Editing a minibinder against DnaK

The target is a protein annotated as molecular chaperone DnaK from Alphaproteobacteria, possibly just one domain of it. Its binding site is mostly helical, with alanines and larger nonpolar residues lying among charged ones.

Target sequence: MKIGERDIELAERRASQERDAAIRRAQAALTGEGSRMCRSCGDPIPRARRAALPSATTCIDCASEVS

Starting binder, 94 residues: NNFPSLGSLEGYKELARQLIELLEKLKNGEASVAEIKEQMIELLEEIREAEGGDEVHQKMVDAAENYADDAEEVRIILMDAAMVMDLVIREIEA

Predicted structure:
Amino acid sequence: MKIGERDIELAERRASQERDAAIRRAQAALTGEGSRMCRSCGDPIPRARRAALPSATTCIDCASEVS
Amino acid sequence: NNFPSLGSLEGYKELARQLIELLEKLKNGEASVAEIKEQMIELLEEIREAEGGDEVHQKMVDAAENYADDAEEVRIILMDAAMVMDLVIREIEA
């Protein structure tokens, strides 16, 4: 009987499916229009950040602050 | 089952660590901006492949190729990539 091998394969498939779902949730959280200006400090959001993450509403330094 | 993928949680954590390592090298002047940029692009492509063609990381690859011309721009993209990886890891662990 090979129940252990089947259980491992099913667990790995479920883990992969949960991972893919988590990635899609993270991607969905990163959607949106973004803004030209940082909504926290008012400075323009640099072109590199707007290109890398178009949904950004804060500059990188404000986004990285401990809340 | 015994074939680890780049998309495993441990793989994502290692990729995030490598992003932070590049940030440290950039801050400390341990490599040129051009060298860090090249390594950043390779790492972003690896992350995108681990996520099965992720559009978010494809945009980061494109931004790195087109808009990372100085140390500040490279820093910004590395920081964005690290923060997105942290979000992905938290979603997997949730």

The site spans three stretches of the target: R19 to L30, P46 to P54, and I60 to S67. All structures and effects on binding here are a prediction model's estimates, not measurements. Each trial edits the baseline, meaning the best design so far, and its edits carry forward only if they improve on it. Target residues are labelled as such below, and all others belong to the binder.

1. Q: In helix 2, E51 rests against target I23. Is E to L at position 51 likely to hurt the interaction? A: No, it is predicted to help, and the edit enters the baseline. L51 meets the same target residue, I23. A nonpolar leucine is probably a better neighbour for isoleucine than a charged glutamate, which is costly to shield from water.

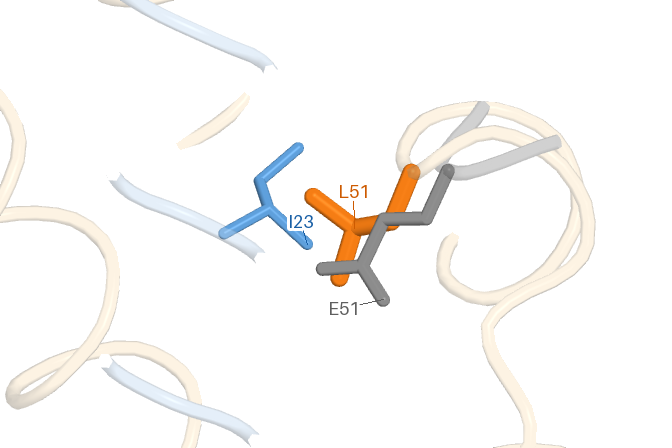
E to L at position 51 is shown beside target I23, with the old side chain gray, the new one orange and the target blue. Dashes in these pictures mark polar contacts in a single prediction; the discussion ignores those that don't recur across predictions.

2. Q: Y67 in helix 3 lies against target R47, A48 and A51, while V88 in helix 4 grazes target I23 and A26. Do Y to H at position 67 and V to I at position 88 make a better or a worse binder? A: A better one, by prediction, and both edits are kept. H67 hydrogen-bonds to target R47 and still touches target A51. I88 makes only light contact, and E91 loses its backbone hydrogen bond to target R25. The histidine's new bond may explain the gain, but neither edit is tested alone.

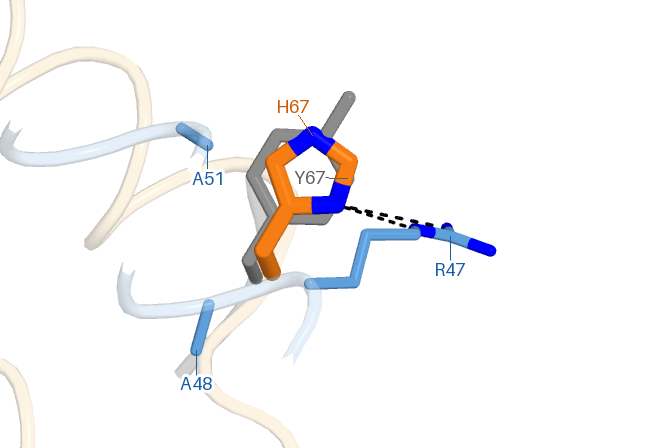
Y to H at position 67 is shown with target R47, A48 and A51.

3. Q: In helix 4, D80 touches target L53 and forms a salt bridge with target R49, and V84 touches target L30. Assume D to L at position 80 and V to T at position 84 are introduced. Is binding predicted to drop? A: No, it is predicted to rise, and both edits join the baseline. L80 gives up the salt bridge and settles against target A52 and L53, while T84 stays on target L30. Elsewhere, V56 shifts from target L30 to target Q27, M60 and I77 loosen their contacts, and E72 nears the like-charged target D61. Covering a nonpolar patch plausibly outweighs the lost charge pair, though the credit cannot be divided between the edits.

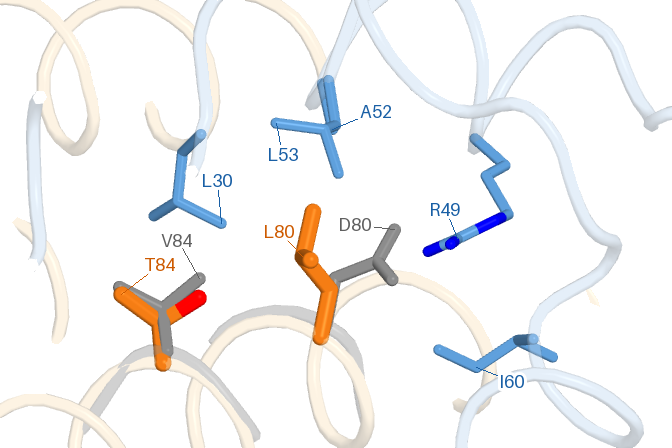
D to L at position 80 and V to T at position 84 appear with target L30, R49, A52 and L53.

4. Q: I77 in helix 4 only brushes target A48 and A52. Would I to F at position 77 be a gain or a loss for binding? A: A large predicted loss, so I77 stays. The binder can no longer be placed reliably on the target, leaving no new contacts to read. Possibly the space beside these alanines is too tight for an aromatic ring.

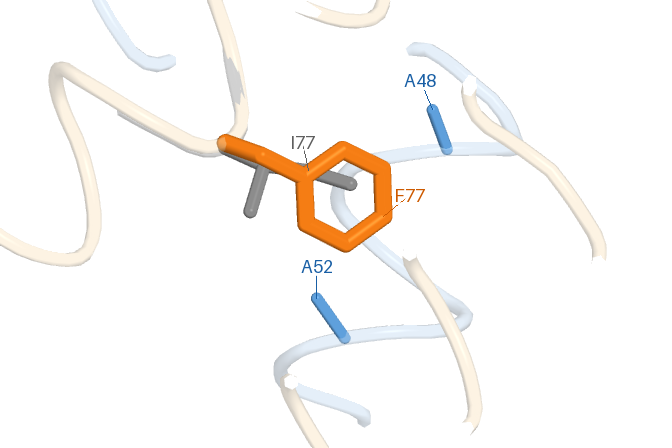
I to F at position 77 is shown with target A48 and A52.

5. Q: L87 in helix 4 sits against target A26 and L30. Does I in its place, L to I at position 87, tend to improve or spoil binding? A: It is predicted to spoil it, and the baseline stands. I87 keeps target A26 but loses target L30. T84 also comes off target L30, and I88 and E91 off target A26. Isoleucine branches closer to the backbone than leucine, so shape seems to matter here as well as nonpolar character.

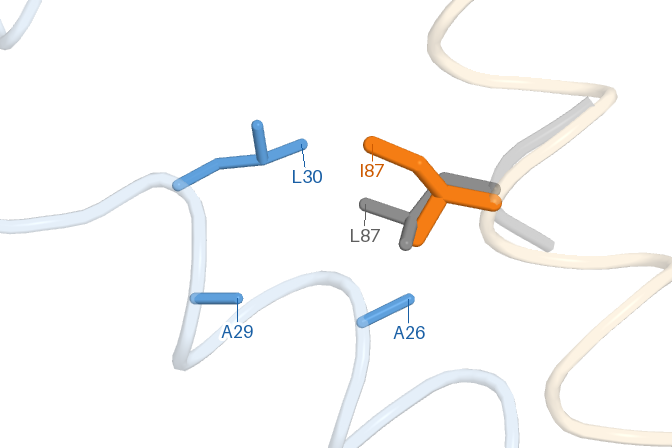
L to I at position 87 is shown with target A26, A29 and L30.

6. Q: In helix 4, I76 nestles among target P46, A48 and R49, and I77 skims target A48 and A52. Are I to L at position 76 and I to L at position 77 likely to hurt the interaction? A: Yes, they are expected to hurt it, and neither is kept. L76 adds target I60, and L77 remains a light contact. Farther off, K59 gains target A52, I92 trades target A22 for target I23, and Y12 leaves target R19. These mixed changes do not clearly explain the decline.

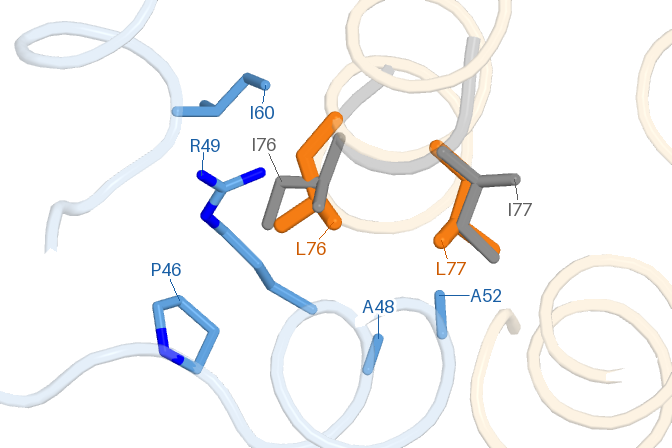
I to L at positions 76 and 77 appears with target P46, A48, R49, A52 and I60.

7. Q: L80 covers target A52 and L53, while E91 in helix 4 touches target A22 and A26 and forms a salt bridge with target R25. Do L to A at position 80 and E to L at position 91 make a better or a worse binder? A: A much worse one, as modelled, so both are dropped. A80 only grazes target R49 and I60. L91 lies along target A22, R25 and A26 but cannot pair with the arginine's charge. Lost nonpolar bulk, the lost salt bridge or both could be responsible.

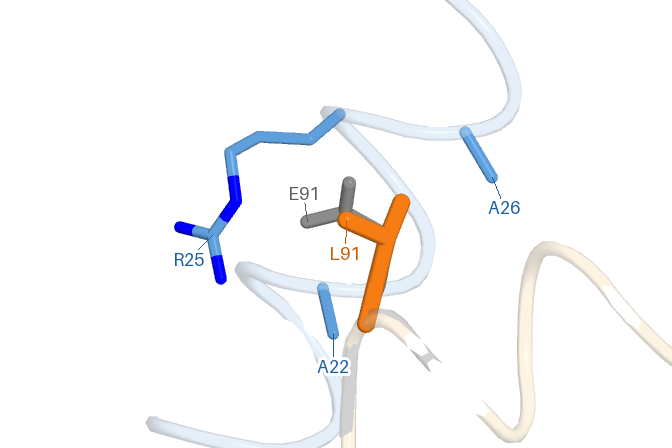
E to L at position 91 is shown with target A22, R25 and A26.

8. Q: In helix 4, E72 sits near the similarly negative target D61, and E73 touches target A48. Assume E to D at position 72 and E to D at position 73 are introduced. Is binding predicted to drop? A: No, it is predicted to stay about level, and the baseline is unchanged. The shorter D72 has no lasting target contact, and D73 keeps target A48. I76 gains target I60 while H67 loses target A48. Any relief from repulsion appears small or offset.

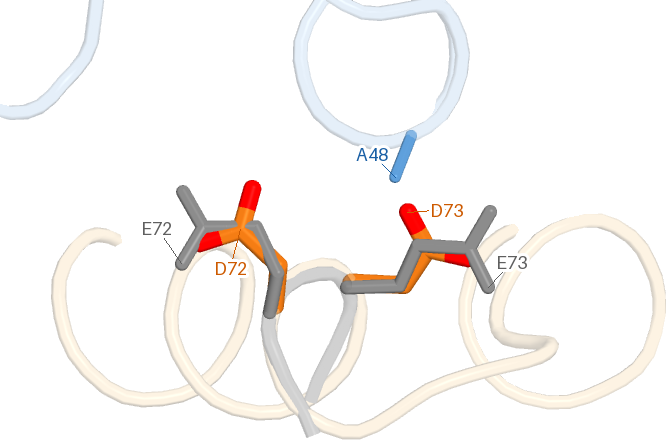
E to D at positions 72 and 73 is shown with target A48.

9. Q: A63 in helix 3 lies against target A51 and A52. Would A to R at position 63 be a gain or a loss for binding? A: A large computed loss, and the alanine stays. No dependable bound arrangement emerges. Alanines facing alanines let helices approach closely, so a long, charged arginine probably has nowhere to fit.

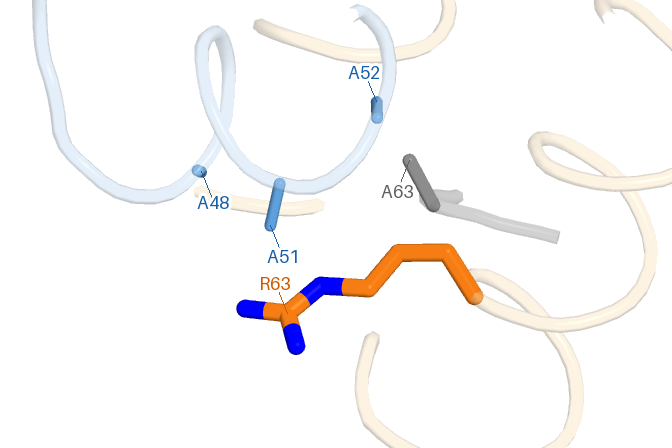
A to R at position 63 is shown with target A48, A51 and A52.

10. Q: L51 touches target I23, and I92 in helix 4 touches target R19 and A22. Do L to H at position 51 and I to M at position 92 tend to improve or spoil binding? A: They are predicted to spoil it badly, and are discarded. Both new residues keep the same partners, and E91 even regains its backbone hydrogen bond to target R25, so the contacts do not explain the result. A preference for a nonpolar residue at position 51 would fit trial 1, but the flexible methionine may also contribute.

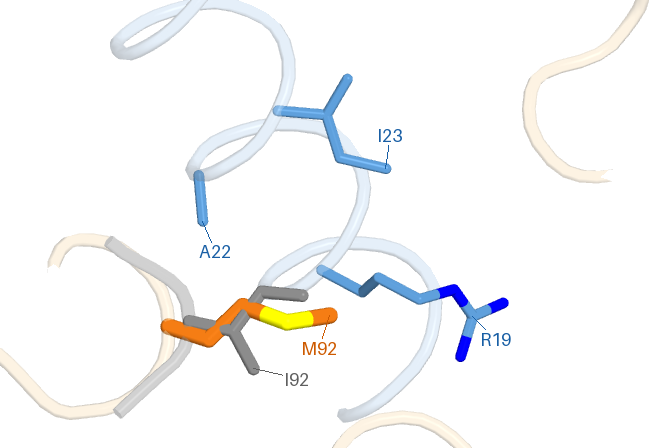
I to M at position 92 is shown with target R19, A22 and I23.

11. Q: S8 in helix 1 has no regular target partner, while R75 in helix 4 forms a salt bridge with target D61. Are S to L at position 8 and R to L at position 75 likely to hurt the interaction? A: Yes, the predicted harm is large, and the baseline stands. L8 reaches target R19, but L75 loses touch with the target, and H67 no longer rests against target R47 and A48. Removing the salt bridge is a plausible cause, though it is not tested separately.

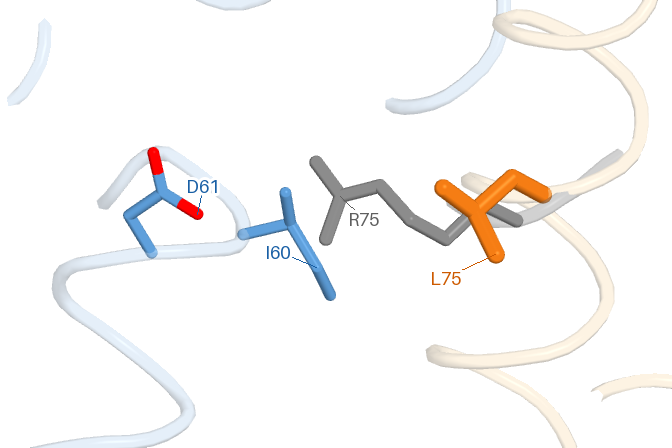
R to L at position 75 is shown with target I60 and D61.

12. Q: H57 in helix 3 makes no consistent target contact, and M79 in helix 4 leans on target I60. Do H to I at position 57 and M to K at position 79 make a better or a worse binder? A: A worse one, by prediction, so neither carries forward. I57 stays off the target. K79 keeps target I60 and adds a salt bridge to target D61 and a hydrogen bond to target S64, while I88 and E91 lose target A26. The new polar bonds may not repay the cost of partly burying a charge, or I57 may disturb the binder itself.

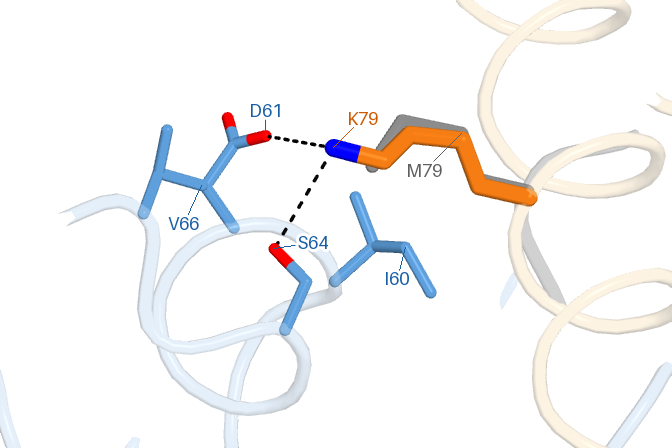
M to K at position 79 is shown with target I60, D61 and S64.

13. Q: I77 lightly touches target A48 and A52, and L80 rests on target A52 and L53. Assume I to F at position 77 and L to I at position 80 are introduced. Is binding predicted to drop? A: Yes, it is predicted to drop sharply, and both edits are set aside. The modelled complex is too uncertain to show contacts. F77 does the same alone in trial 4, so it probably suffices here, and little can be learned about I80.

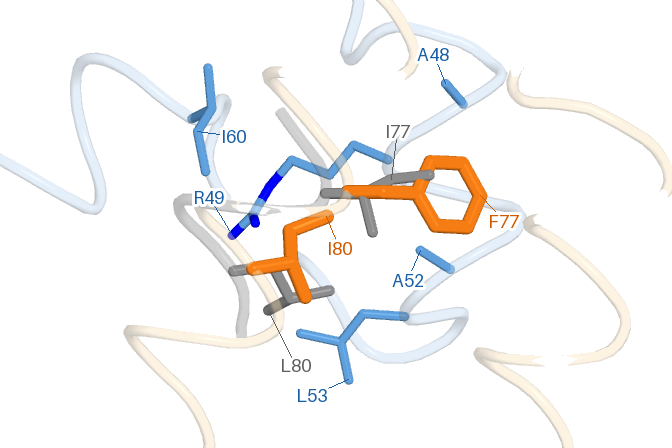
I to F at position 77 and L to I at position 80 appear with target A48, R49, A52 and L53.

14. Q: I77 grazes target A48 and A52, and L87 spans target A26 and L30. Would I to Y at position 77 with L to I at position 87 be a gain or a loss? A: A large predicted loss, leaving the baseline as it is. The binder finds no trustworthy placement. Since I87 alone still gives a defined complex, the tyrosine is the likelier cause, perhaps through the crowding suspected for phenylalanine.

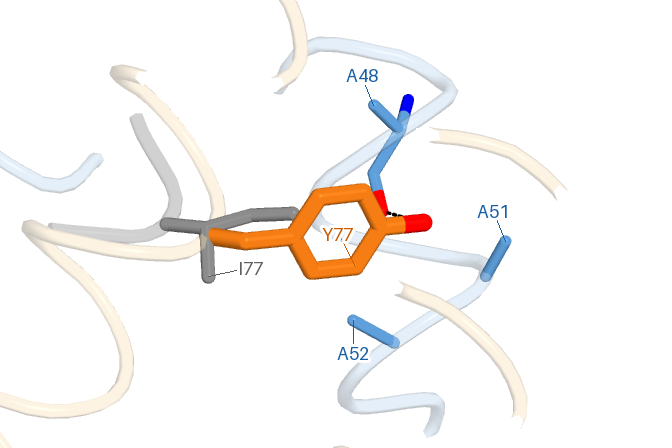
I to Y at position 77 is shown with target A48, A51 and A52.

15. Q: L87 contacts target A26 and L30, and E91 touches target A22 and A26 while pairing with target R25. Do L to T at position 87 and E to D at position 91 tend to improve or spoil binding? A: They are expected to spoil it, and are not kept. T87 makes no lasting contact, and D91 holds the salt bridge and target A22 but loses target A26. T84 also leaves target L30, and H67 loses its hydrogen bond. The shorter side chains probably cover this target helix less well.

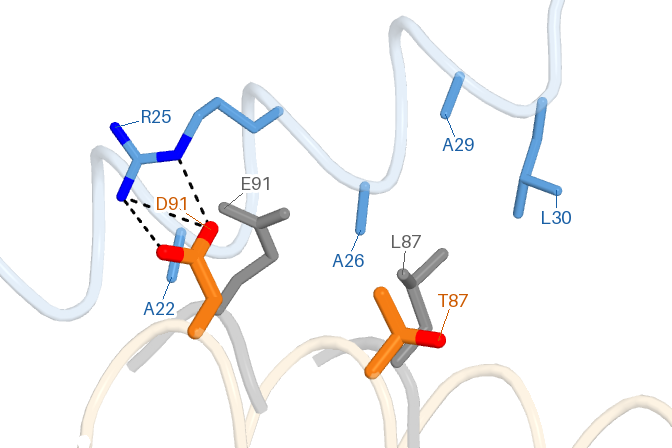
L to T at position 87 and E to D at position 91 appear with target A22, R25, A26 and L30.

16. Q: I76 fits against target P46, A48 and R49, and L87 against target A26 and L30. Are I to V at position 76 and L to A at position 87 likely to hurt the interaction? A: Yes, severely according to the prediction, so the baseline remains. V76 retains only target R49, and A87 falls out of contact. Trimming both side chains likely leaves gaps at separate parts of the interface, though the share of each is unknown.

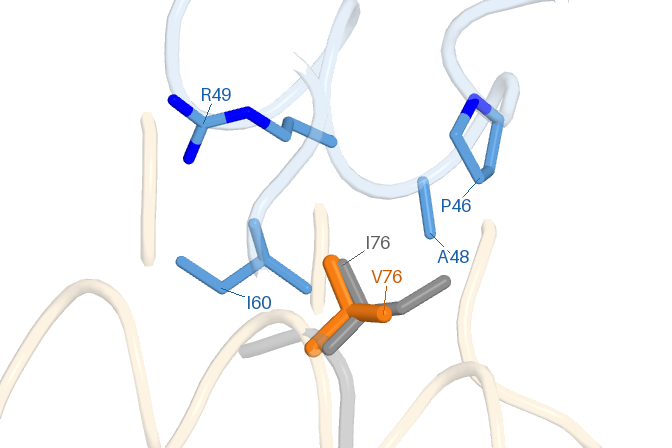
I to V at position 76 is shown with target P46, A48, R49 and I60.

17. Q: L80 meets target A52 and L53, and L87 meets target A26 and L30. Do L to F at position 80 and L to F at position 87 make a better or a worse binder? A: A far worse one, as computed, and both leucines stay. F80 keeps its partners and adds target L30, which F87 loses. Y12 leaves target I23, and H67 loses its hold on target R47. The bulky rings may shift the binder enough to disturb distant contacts.

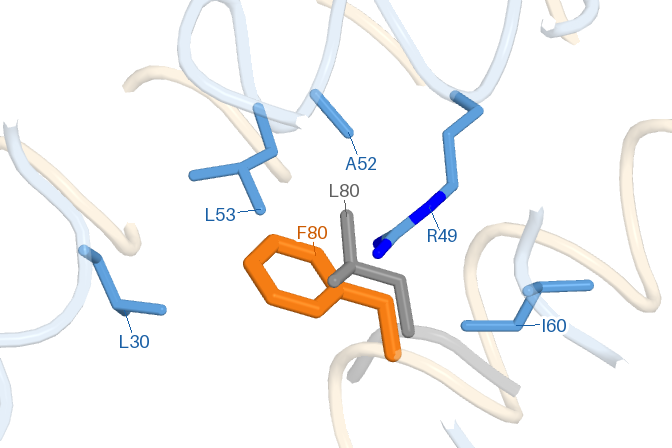
L to F at position 80 is shown with target L30, A52 and L53.

18. Q: I76 touches target P46, A48 and R49, and in the baseline I88 rests on target A26. Assume I to L at position 76 and I to V at position 88 are introduced. Is binding predicted to drop? A: Yes, it is predicted to drop steeply, and neither edit is adopted. L76 touches target P46 and I60 but loses target A48 and R49, while V88 only skims target I23 and A26. Together with trials 2 and 6, this suggests that isoleucine suits both positions, although neither is varied alone.

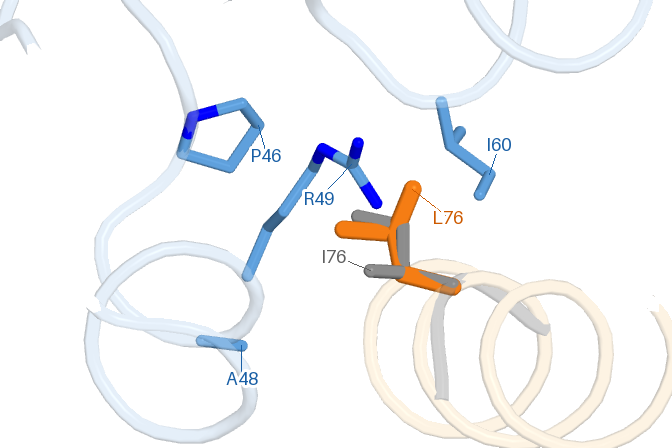
I to L at position 76 is shown with target P46, A48, R49 and I60.

19. Q: Y12 in helix 1 lies across target R19 and I23, and M79 touches target I60. Would Y to W at position 12 with M to V at position 79 be a gain or a loss? A: A large predicted loss, so the baseline holds. W12 has no stable target contact, whereas V79 still meets target I60. V56 moves from target Q27 to target L30, and I88 loses target A26. The larger ring may not fit where tyrosine does, though the shorter valine could also matter.

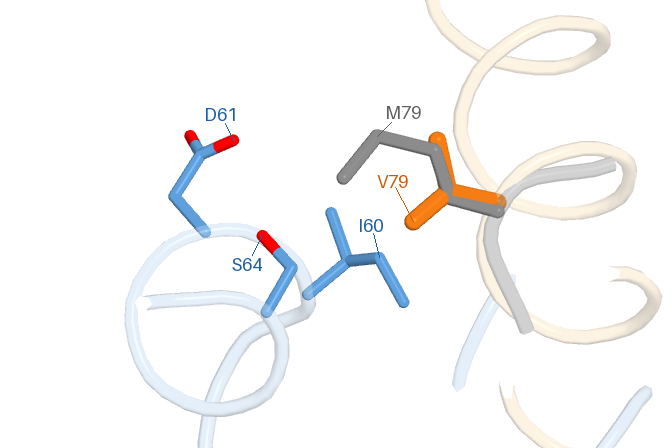
M to V at position 79 is shown with target I60, D61 and S64.

The best design overall is the baseline from trial 3, which is predicted to bind far better than the start. It carries E to L at position 51, Y to H at position 67, D to L at position 80, V to T at position 84 and V to I at position 88.

Final sequence: NNFPSLGSLEGYKELARQLIELLEKLKNGEASVAEIKEQMIELLEEIREALGGDEVHQKMVDAAENHADDAEEVRIILMLAAMTMDLIIREIEA

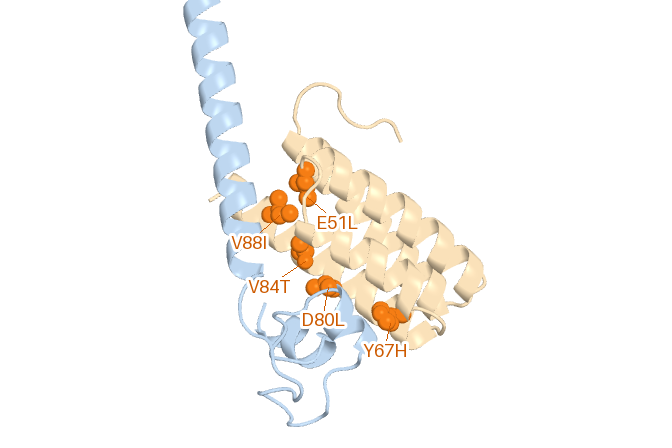
The whole final complex is shown with the target pale blue, the binder pale orange and the side chains that differ from the start as orange spheres.

For this target, the predictions favor a closely fitted, mostly nonpolar face on helix 4. It places isoleucine 76 against target P46, A48 and R49, leucine 80 against target A52 and L53, and leucine 87 across target A26 and L30, supported by M79, T84, I88 and I92. From the other helices, they favor leucine 51 and tyrosine 12 beside target I23, and a small alanine at position 63 opposite target A51 and A52. Around this core, the favored design pairs H67 with target R47, R75 with target D61, and E91 with target R25.

The evidence is clearest at positions 51, 63, 77 and 87, where single edits are tested, and the other preferences are inferred from paired edits. The predictions argue against aromatic rings at position 77, arginine at position 63, and shortening, rebranching or enlarging the leucine at position 87. More tentatively, they discourage trimming positions 76 and 80 or removing the charges at positions 75 and 91. An added salt bridge does not guarantee a predicted gain, and the favored side chains are those whose size and shape match the target's alanine-rich surface.